# Reading a Nanobody Interface Around One Glutamate

One glutamate in a loop of this target draws much of a nanobody's second binding loop toward it. Nearby lie a hydrophobic patch and, further along, an arginine. The target is a ParB domain protein nuclease from Thermofilum pendens, and the sequence shown may be only one domain of it.

No lab measurement stands behind what follows: the structures are computed, and each mutation's effect was called from how a structure prediction model rated the interface. Each round changes the best design so far, so there is time to guess before reading on.

Target sequence: MTVGFRGETVFPECCRHLFRSPELSGVINLERDFLCCAEDYPVALVPIGLLRPHEEVDPSRLRSLEEEILGAGYLERPVLVECETLIILDGHHRVAVLRKLGKTVVPALLVSYEDPCVSVDSWRSDWVVTKDLVIRAGFTGKLLPHKTSRHRLCFEVPEVRYPLSMLR

Starting nanobody: QVKLQQSGGGLVQPGGSLRLSCAASESISFLNPMGWYRQAPGNQRELVATIFRRGLKFYADSVKGRFTISRDNAKNTVYLQMNNLEPGDTAVYYCNLERPLINGGTINYWGQGTQVTVSS

This is the structural model for those sequences.
């Protein structure tokens, strides 16, 4: 998120159309919707239906996370999304919870796999996880086990509260 | 409904080259993922290459360094340049266009298929 001249939240121009009504045709024009990524690491409200998971969710973690989010009334961090493929890089459980709660958008930090600031390794000692493996899983739908890929950024993502009332 | 018209293909000797083309029937932005799959007899259709909205490309390990995917948005056409062809590349090649839906899921459009045969 960027803050505008009068303190209001202002998204980069290339990301503003991500708030389009879901009633438009039902087919997204990806050219209009995904031009802004990488530089300045924008946070945008992204339609959940456009996102591609690359990992399975753990049902017990999903239930506990739902209780945490409802109790808090907000999300503390955006999910991490690769901007060309719309693959969820981090935050699969948060997206699943929001979908279950009837939300249609999620706050997402948009990054590019072509950016050296973005790297991936494995939570699992017996797995080698690469960007290519993540793309294959997300694009083909042959998901990795939950808690497999670990994405790192060259900067810390500031904690910002995203109230559930702000999400449609 | 989008129609994908493929061209190219044919019979070639090992080491040879072919270029496949796939034209979409309506204006398609470069943002829709487009790509190529192939299917040999008795096998499942497998991903060969994909080009994404800003030019990010993905290739199956078996074709990296030999195949090049490209897109001409003005012509609504995607190309697959296949160099140093091997007998294992023999298959029917299918063009694919993927349109994501806001409510989840995708619509996949497929070309009619183009036979590529690599034999001496």
């Amino acid at each position: 998120m960027t803050v505008g001249f009068r303190g209001e939240t202002v998204f980069p121009e290339c990301c503003r159309h991500l708030f389009r009504s879901p009633e438009l045709s039902g087919v997204i024009n990806l050219e209009r919707d995904f031009l802004c990524c990488a530089e300045d690491y924008p946070v945008a409200l992204v339609p959940i239906g456009l996102l591609r998971p690359h990992e399975e969710v753990d049902p017990s973690r999903l239930r506990s996370l739902e209780e945490e989010i409802l109790g808090a009334g907000y999300l503390e961090r955006p999910v991490l999304v690769e901007c060309e493929t719309l693959i969820i890089l981090d935050g699969h459980h948060r997206v699943a919870v929001l979908r279950k709660l009837g939300k249609t958008v999620v706050p997402a930090l948009l990054v590019s796999y072509e950016d050296p600031c973005v790297s991936v390794d494995s939570w699992r000692s017996d797995w080698v996880v690469t960007k290519d493996l993540v793309i294959r899983a997300g694009f083909t739908g042959k998901l990795l086990p939950h808690k497999t890929s670990r994405h790192r950024l060259c900067f810390e993502v500031p904690e910002v509260r995203y109230p559930l009332s702000m999400l449609r | 409904q989008v129609k994908l018209q493929q061209s190219g293909g044919g019979l070639v000797q090992p080491g040879g080259s072919l270029r496949l083309s796939c034209a979409a029937s309506e204006s398609i932005s470069f943002l829709n993922p487009m790509g190529w799959y192939r299917q040999a007899p008795g096998n499942q259709r497998e991903l060969v290459a994909t080009i994404f909205r800003r030019g990010l490309k993905f290739y199956a390990d078996s074709v990296k360094g030999r195949f090049t995917i490209s897109r001409d948005n003005a012509k609504n056409t995607v190309y697959l340049q296949m160099n140093n062809l091997e007998p294992g590349d023999t298959a029917v090649y299918y063009c694919n266009l993927e349109r994501p839906l806001i409510n989840g899921g995708t619509i996949n459009y497929w070309g009619q298929g183009t036979q590529v045969t690599v034999s001496s």

Numbers run sequentially along each chain, not by an antibody numbering scheme.

## The starting interface

The glutamate is the target's Glu84. In the starting model, the backbones of the binder's Arg54, Gly55 and Leu56, all in CDR2, hydrogen-bond to it. The binder's Phe52 and Phe58 cover the target's Phe139, Ile135 and neighbors. In CDR3, the binder's Glu98 forms a salt bridge with the target's Arg52, while CDR1 adds contacts around the target's Leu30.

## Leu56, Pro100 and Leu31

A change is made to the binder in two places: Leu56 to Tyr and Pro100 to Ser. Leu56 holds Glu84 through its backbone and rests against Glu84 and Ile135; Pro100, in CDR3, sits against the target's Leu30. The predicted outcome for binding is a decline, and the starting design stays. The model finds no reliable placement for the variant, so its contacts can't explain the result. Tyrosine is bulkier and more polar than leucine, which may matter, but the two changes can't be separated.

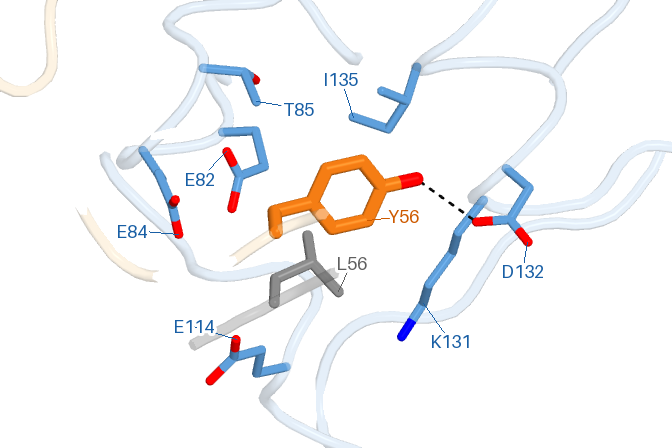
Leu56 to Tyr near the target's Glu84 and Ile135, with the old side chain in gray, the new one in orange and target residues in blue. Only one of the repeated predictions is pictured each time, with dashes for its possible hydrogen bonds; only those that persist from model to model count as bonds in the text.

Next comes Leu31 to Trp, in CDR1, where the leucine touches the target's Leu30 and Glu31. With tryptophan in place, the target is predicted to be engaged worse than by the best design so far, so leucine stays. Again the modelled position is uncertain. Tryptophan's much greater size may be hard to accommodate here.

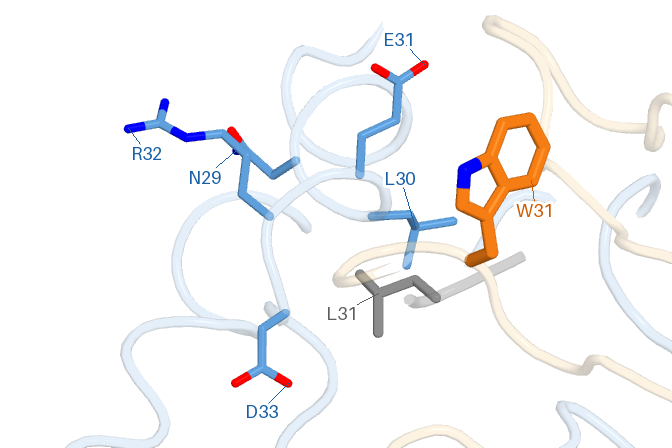
Leu31 to Trp beside the target's Leu30 and Glu31.

## Arg54 and its CDR2 neighbors

This round pairs Arg54 to Tyr with Gly55 to Leu. Both original residues hydrogen-bond to Glu84 through their backbones, and Arg54 also lies against it. Looking at the pair, the predicted binding verdict is unfavorable, and neither mutation is kept. No dependable pose emerges. Leucine does add a side chain where glycine has none, a possible source of crowding, though the blame can't be assigned.

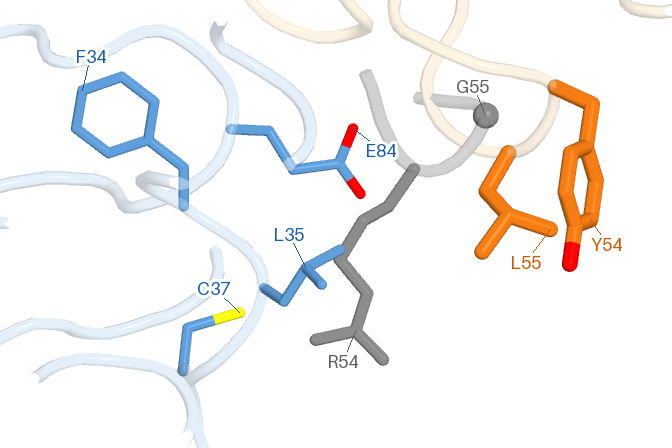
Arg54 to Tyr and Gly55 to Leu near the target's Glu84 and Phe34, with the variant laid onto the earlier design's pose.

Another pair follows: Arg54 to Pro and Leu56 to Phe. These positions flank Gly55, and both hold Glu84 through their backbones; Leu56 also meets Ile135. It is a variant whose predicted binding is far weaker than that of the best design so far, which remains unchanged. The new contacts can't be read with confidence. Proline stiffens the backbone, which may be costly where the backbone itself does the holding, but phenylalanine could be responsible too.

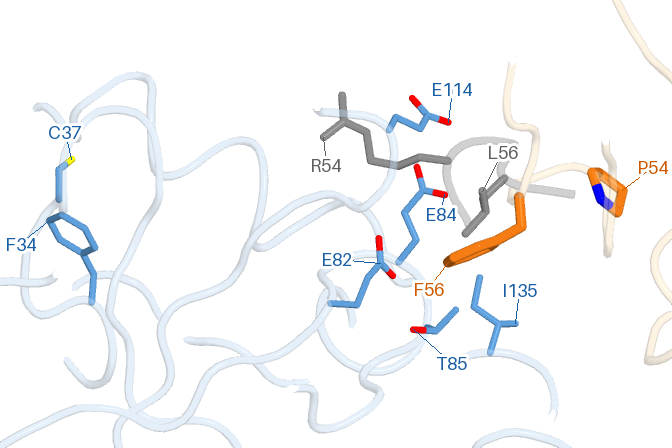
Arg54 to Pro and Leu56 to Phe near the target's Glu84 and Ile135.

Arg54 to Asn then stands alone, at the same backbone contact with Glu84. The predicted outcome for binding is a large decline, and arginine stays. With no trustworthy pose for the variant, the contacts leave the size of this drop unexplained.

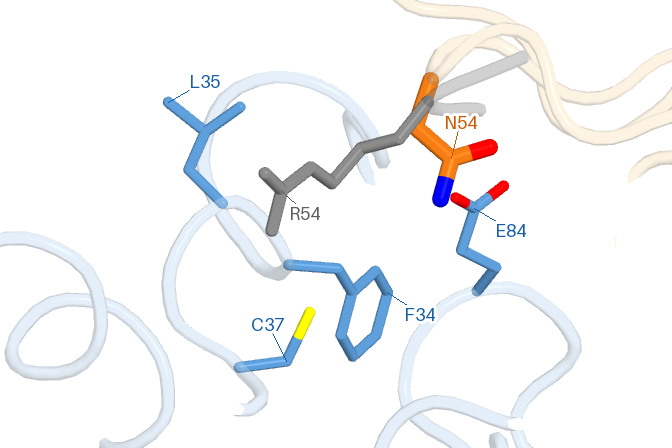
Arg54 to Asn near the target's Glu84, with the variant laid onto the earlier design's pose.

## CDR3 and CDR2 in turn

Leu101 to Trp moves the story to CDR3, where the leucine only brushes the target's Gly26, Gly49 and Leu50. With this mutation in place, the target is predicted to be engaged worse than by the best design so far, and leucine is retained. The variant's pose is unclear. The extra bulk of tryptophan is one plausible difficulty.

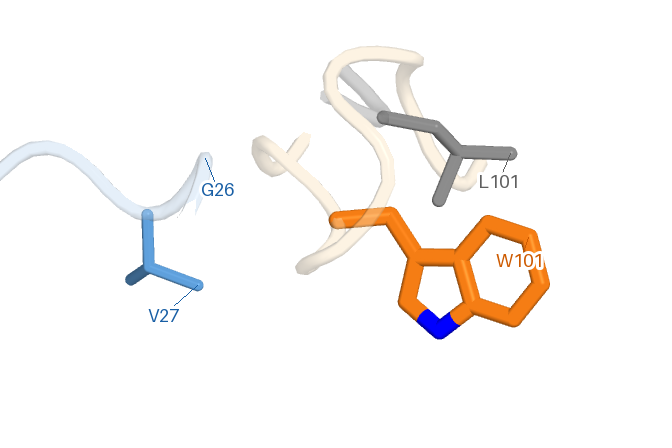
Leu101 to Trp beside the target's Gly26 and Val27.

Leu56 to Tyr returns, now paired with Asn103 to Tyr. Leu56 has the same hold on Glu84 and Ile135 as before, while Asn103, in CDR3, makes slight contact with the target's Gly49 and Arg99. Looking at this pair, the predicted verdict is unfavorable, and both original residues stay. The model is unsure of the placement. Two larger, aromatic side chains arrive at once, so crowding is possible at either site.

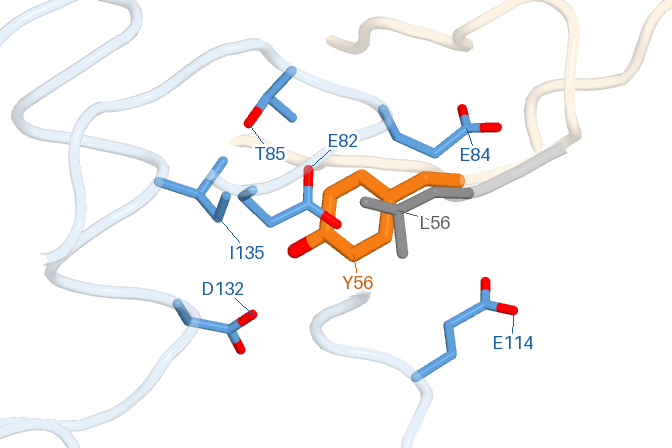
Leu56 to Tyr near the target's Glu84 and Ile135.

The next round combines Phe52 to Leu with Leu56 to Val. Phe52 covers Glu84, Thr85 and Phe139 on the target; Leu56 lies beside Glu84 and Ile135. The predicted binding of this variant is far weaker than that of the best design so far, and it is set aside. There is no firm pose to compare. Both new side chains are smaller, so the likely cost is lost hydrophobic cover, from one position or both.

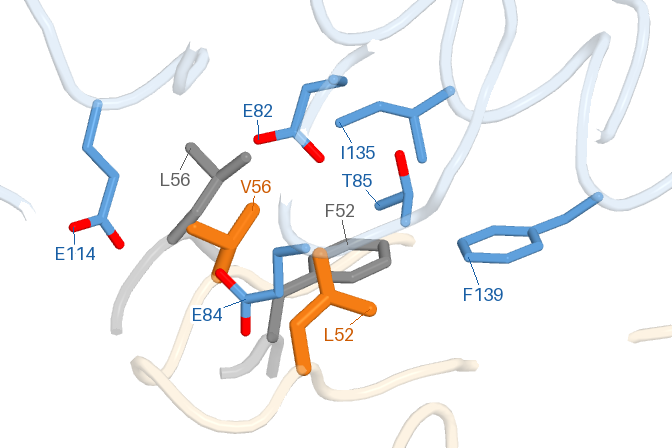
Phe52 to Leu and Leu56 to Val near the target's Glu84, Ile135 and Phe139.

## CDR3 beside the target's Arg52

A change is made at two CDR3 positions: Pro100 to Arg and Ile102 to Glu. Pro100 rests on the target's Leu30, while Ile102 touches Ile28 and shares a backbone hydrogen bond with Gly49. The predicted outcome for binding is an improvement, and both mutations are carried forward.

Arg100's side chain now hydrogen-bonds to the backbone of the target's Leu50 and Leu51, despite sitting close to the like-charged Arg52. Glu102 rests against Pro47 and Leu50. Some contacts disappear, including Phe30 with Glu31 and Arg99 with Val27. Arginine's long, polar side chain probably helps, but this round can't divide the credit.

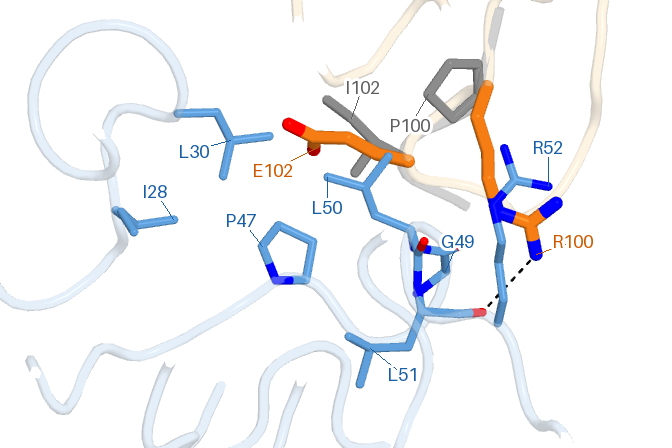
Pro100 to Arg and Ile102 to Glu near the target's Pro47, Leu50, Leu51 and Arg52.

Now Glu98 to Lys is joined by Arg100 to Phe. Glu98 forms the salt bridge with the target's Arg52, and Arg100 makes the hydrogen bonds just described. With both mutations in place, the target is predicted to be engaged worse than by the best design so far, and neither is kept. Lys98 moves onto the target's Phe139, and Phe100 rests on Arg52. Lysine can't form a salt bridge with arginine, since both are positive, and that may be part of the loss.

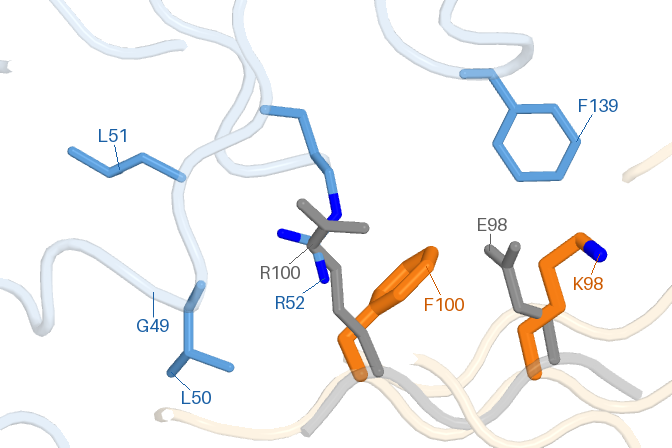
Glu98 to Lys and Arg100 to Phe near the target's Leu50, Arg52 and Phe139.

Arg100 to Phe is next made by itself, replacing the same hydrogen-bonding side chain. Looking at this mutation, the predicted verdict is strongly unfavorable, and arginine stays. The new pose is not reliable, but phenylalanine's side chain can't form the hydrogen bonds that arginine makes, a likely contributor.

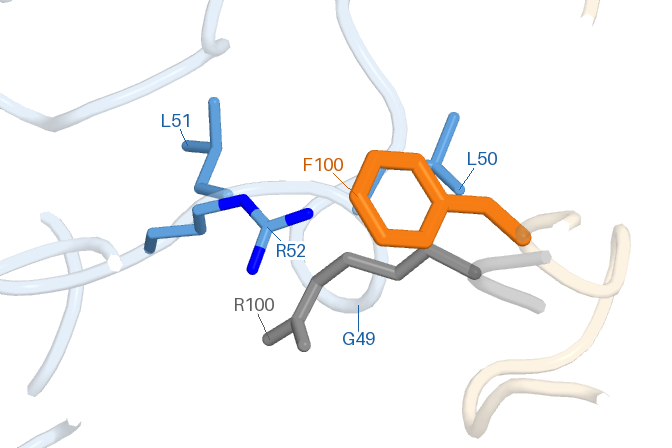
Arg100 to Phe near the target's Leu50, Leu51 and Arg52, with the variant laid onto the earlier design's pose.

Arg100 to Phe appears once more, with Phe58 to Leu in CDR2. Phe58 now touches the target's Ile135 and Arg136, while Arg100 keeps its CDR3 role. This variant's predicted binding is weaker than that of the best design so far, which is retained. The whole pose shifts: Leu58 meets Arg136 and Phe139, Phe100 meets Leu30, Leu50 and Leu86, and Glu102 loses Leu50. New hydrophobic contact apparently doesn't make up for the lost polar ones, though Leu58 may also contribute.

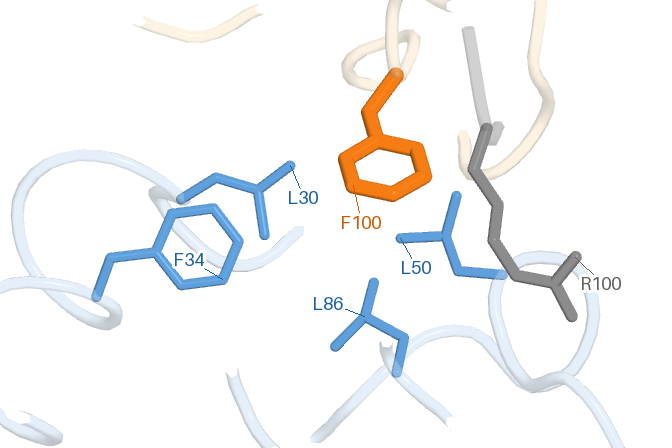
Arg100 to Phe near the target's Leu30, Leu50 and Leu86, with the old binder laid onto the new pose.

## The aromatic patch and Glu84

Phe52 to Trp takes place in CDR2, where phenylalanine touches Glu84, Thr85 and Phe139. The predicted outcome for binding is an improvement, and tryptophan is carried forward. Trp52 keeps all three contacts and adds the target's Ile135. Its larger aromatic surface is the probable reason.

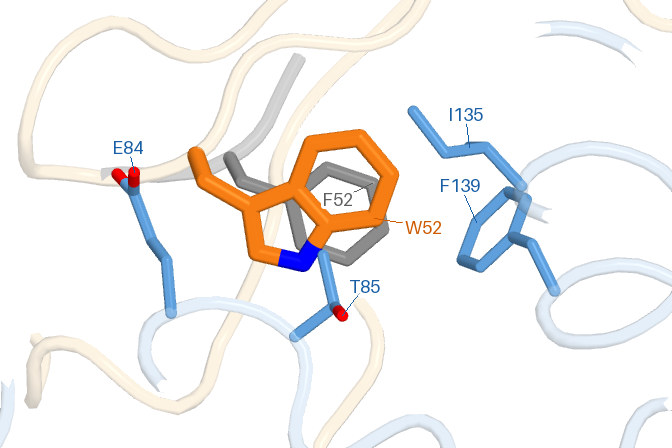
Phe52 to Trp near the target's Glu84, Thr85, Ile135 and Phe139.

Arg54 to Ser revisits the residue that holds Glu84 through its backbone. With serine in place, the target is predicted to be engaged about as well as by the best design so far, and arginine stays in the design. Ser54 keeps the backbone hydrogen bond and gains another hydrogen bond to Glu84. The pose shifts, however: Gly55 loses its own bond to Glu84, while Phe30 gains contacts with the target's His17 and Glu84, and Leu31 reaches Leu18. These gains and losses may roughly cancel.

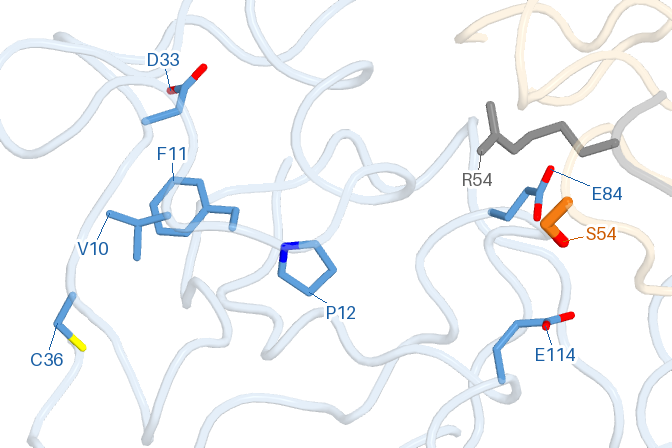
Arg54 to Ser near the target's Glu84 and Glu114.

The following round joins Ser29 to Asp in CDR1 with Phe58 to Tyr in CDR2. Ser29 has no steady contact with the target; Phe58 touches Ile135 and Arg136. Looking at the pair, the predicted verdict is favorable, and both mutations are carried forward. Asp29 still has no steady contact, while Tyr58 keeps its partners and adds the target's Asp132. Gly55 loses its backbone bond to Glu84. Tyrosine keeps the aromatic ring and adds a polar group, which may suit this mixed surface, but Asp29's share is unknown.

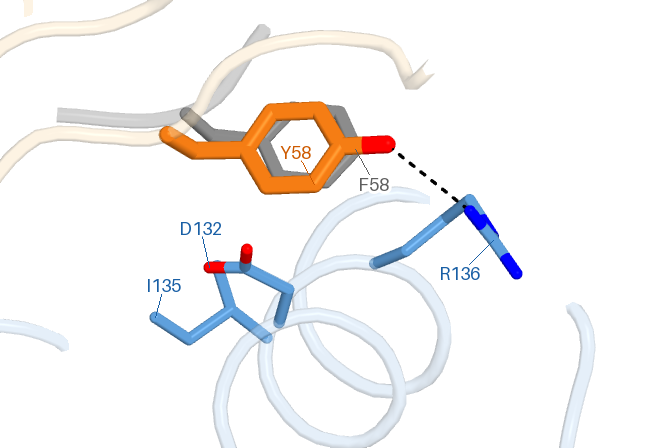
Phe58 to Tyr near the target's Asp132, Ile135 and Arg136.

## Leu56 and Gly55 up close

Leu56 to Phe is now made alone. The leucine holds Glu84 through its backbone and touches Glu84, Glu114 and Ile135. The predicted binding of the variant is far weaker than that of the best design so far, so leucine stays. Phe56 touches only Ile135 and loses the bond to Glu84. Trp52 also loses Ile135, and Glu98 loses Phe139, although Glu102 gains a backbone bond with Gly49. The bulkier ring probably disturbs its surroundings.

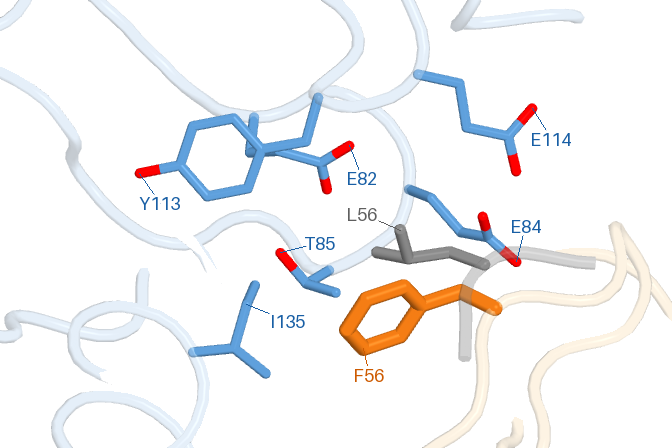
Leu56 to Phe near the target's Glu84, Glu114 and Ile135.

Gly55 to His alters a residue that now only grazes the target's Glu84 and Glu114. The predicted outcome for binding is a large decline, and glycine is retained. Yet His55 regains a backbone hydrogen bond to Glu84 and touches Glu114, and Glu102 bonds with Gly49's backbone. The one listed loss, Glu98 against Phe139, hardly seems enough to explain the drop.

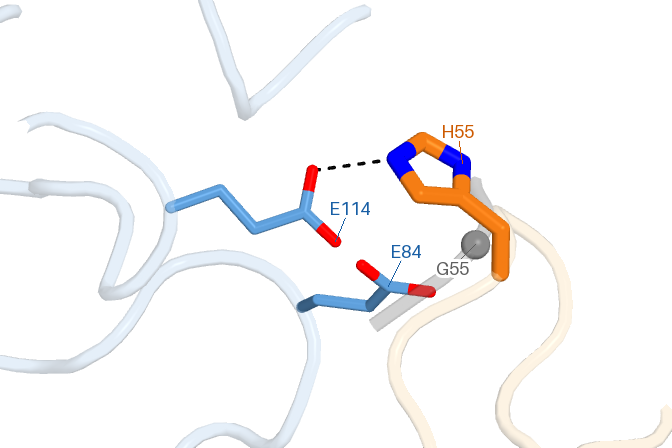
Gly55 to His near the target's Glu84 and Glu114.

Gly55 to Glu is paired with Asn103 to Gly. Gly55 still makes only light contact with Glu84 and Glu114, as Asn103 does with Gly49. With both in place, the target is predicted to be engaged far worse than by the best design so far, and neither is kept. The pose shifts, costing the salt bridge between the binder's Asp61 and the target's Arg136, plus the bonds from Arg100 and Gly104 to Gly49's backbone. Phe30 gains Leu18. A negative side chain near two target glutamates is probably unwelcome, though Asn103 to Gly may contribute.

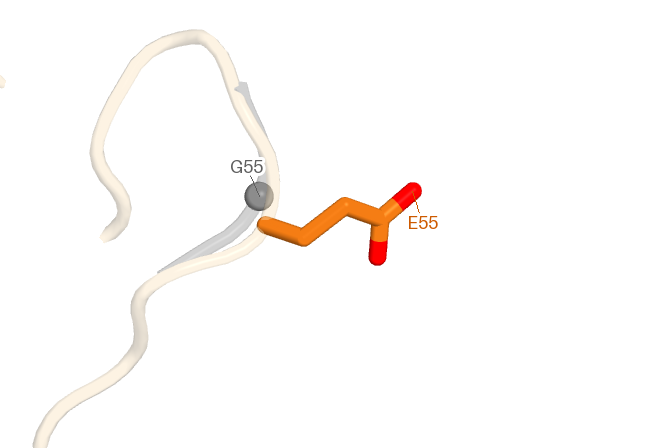
Gly55 to Glu, with the old binder laid onto the new pose and no target residue close enough to be drawn.

## What this target wants from a binder

The overall best is the design carrying Ser29 to Asp, Phe52 to Trp, Phe58 to Tyr, Pro100 to Arg and Ile102 to Glu. Its predicted binding is far stronger than the starting design's.

Final nanobody: QVKLQQSGGGLVQPGGSLRLSCAASESIDFLNPMGWYRQAPGNQRELVATIWRRGLKYYADSVKGRFTISRDNAKNTVYLQMNNLEPGDTAVYYCNLERRLENGGTINYWGQGTQVTVSS

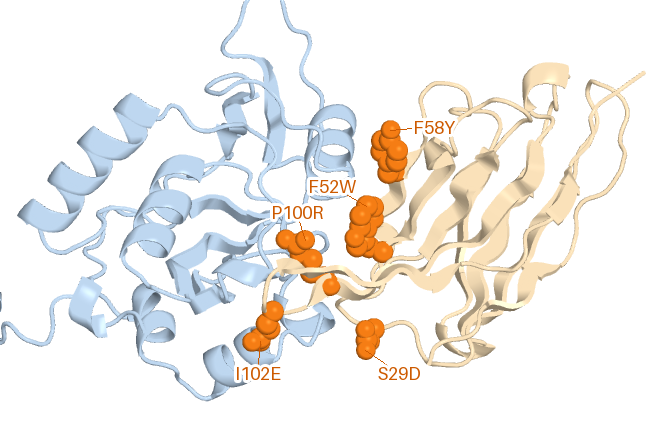
The whole final complex, with the target in pale blue, the binder in pale orange and the side chains that differ from the start as orange spheres.

The predictions favor a broad aromatic side chain at position 52, over the target's Glu84, Thr85, Ile135 and Phe139. Tryptophan is preferred to phenylalanine there, while leucine was seen only in a poor pair. At 58, tyrosine looks promising beside Asp132, Ile135 and Arg136, though it arrived together with Asp29.

Leucine is favored at 56: phenylalanine alone is predicted to be much worse, and tyrosine and valine appeared only in losing pairs. Glycine is favored at 55, where every replacement fared poorly, although only histidine was tested alone. Position 54 is harder to read, since serine is roughly neutral but asparagine costly, in different versions of the design.

In CDR3, the predictions favor a long side chain at 100 that can hydrogen-bond to the target's backbone near Leu50, and arginine clearly beats phenylalanine there. Glu98 is worth keeping opposite the target's Arg52, though its replacement was never isolated. Glu102 belongs to the best design, but its own contribution remains open.

What to avoid, on these predictions, is added bulk at 31, 56 and 101, and any side chain at 55. Hydrophobic contact is also a poor trade for the hydrogen bonds of Arg100.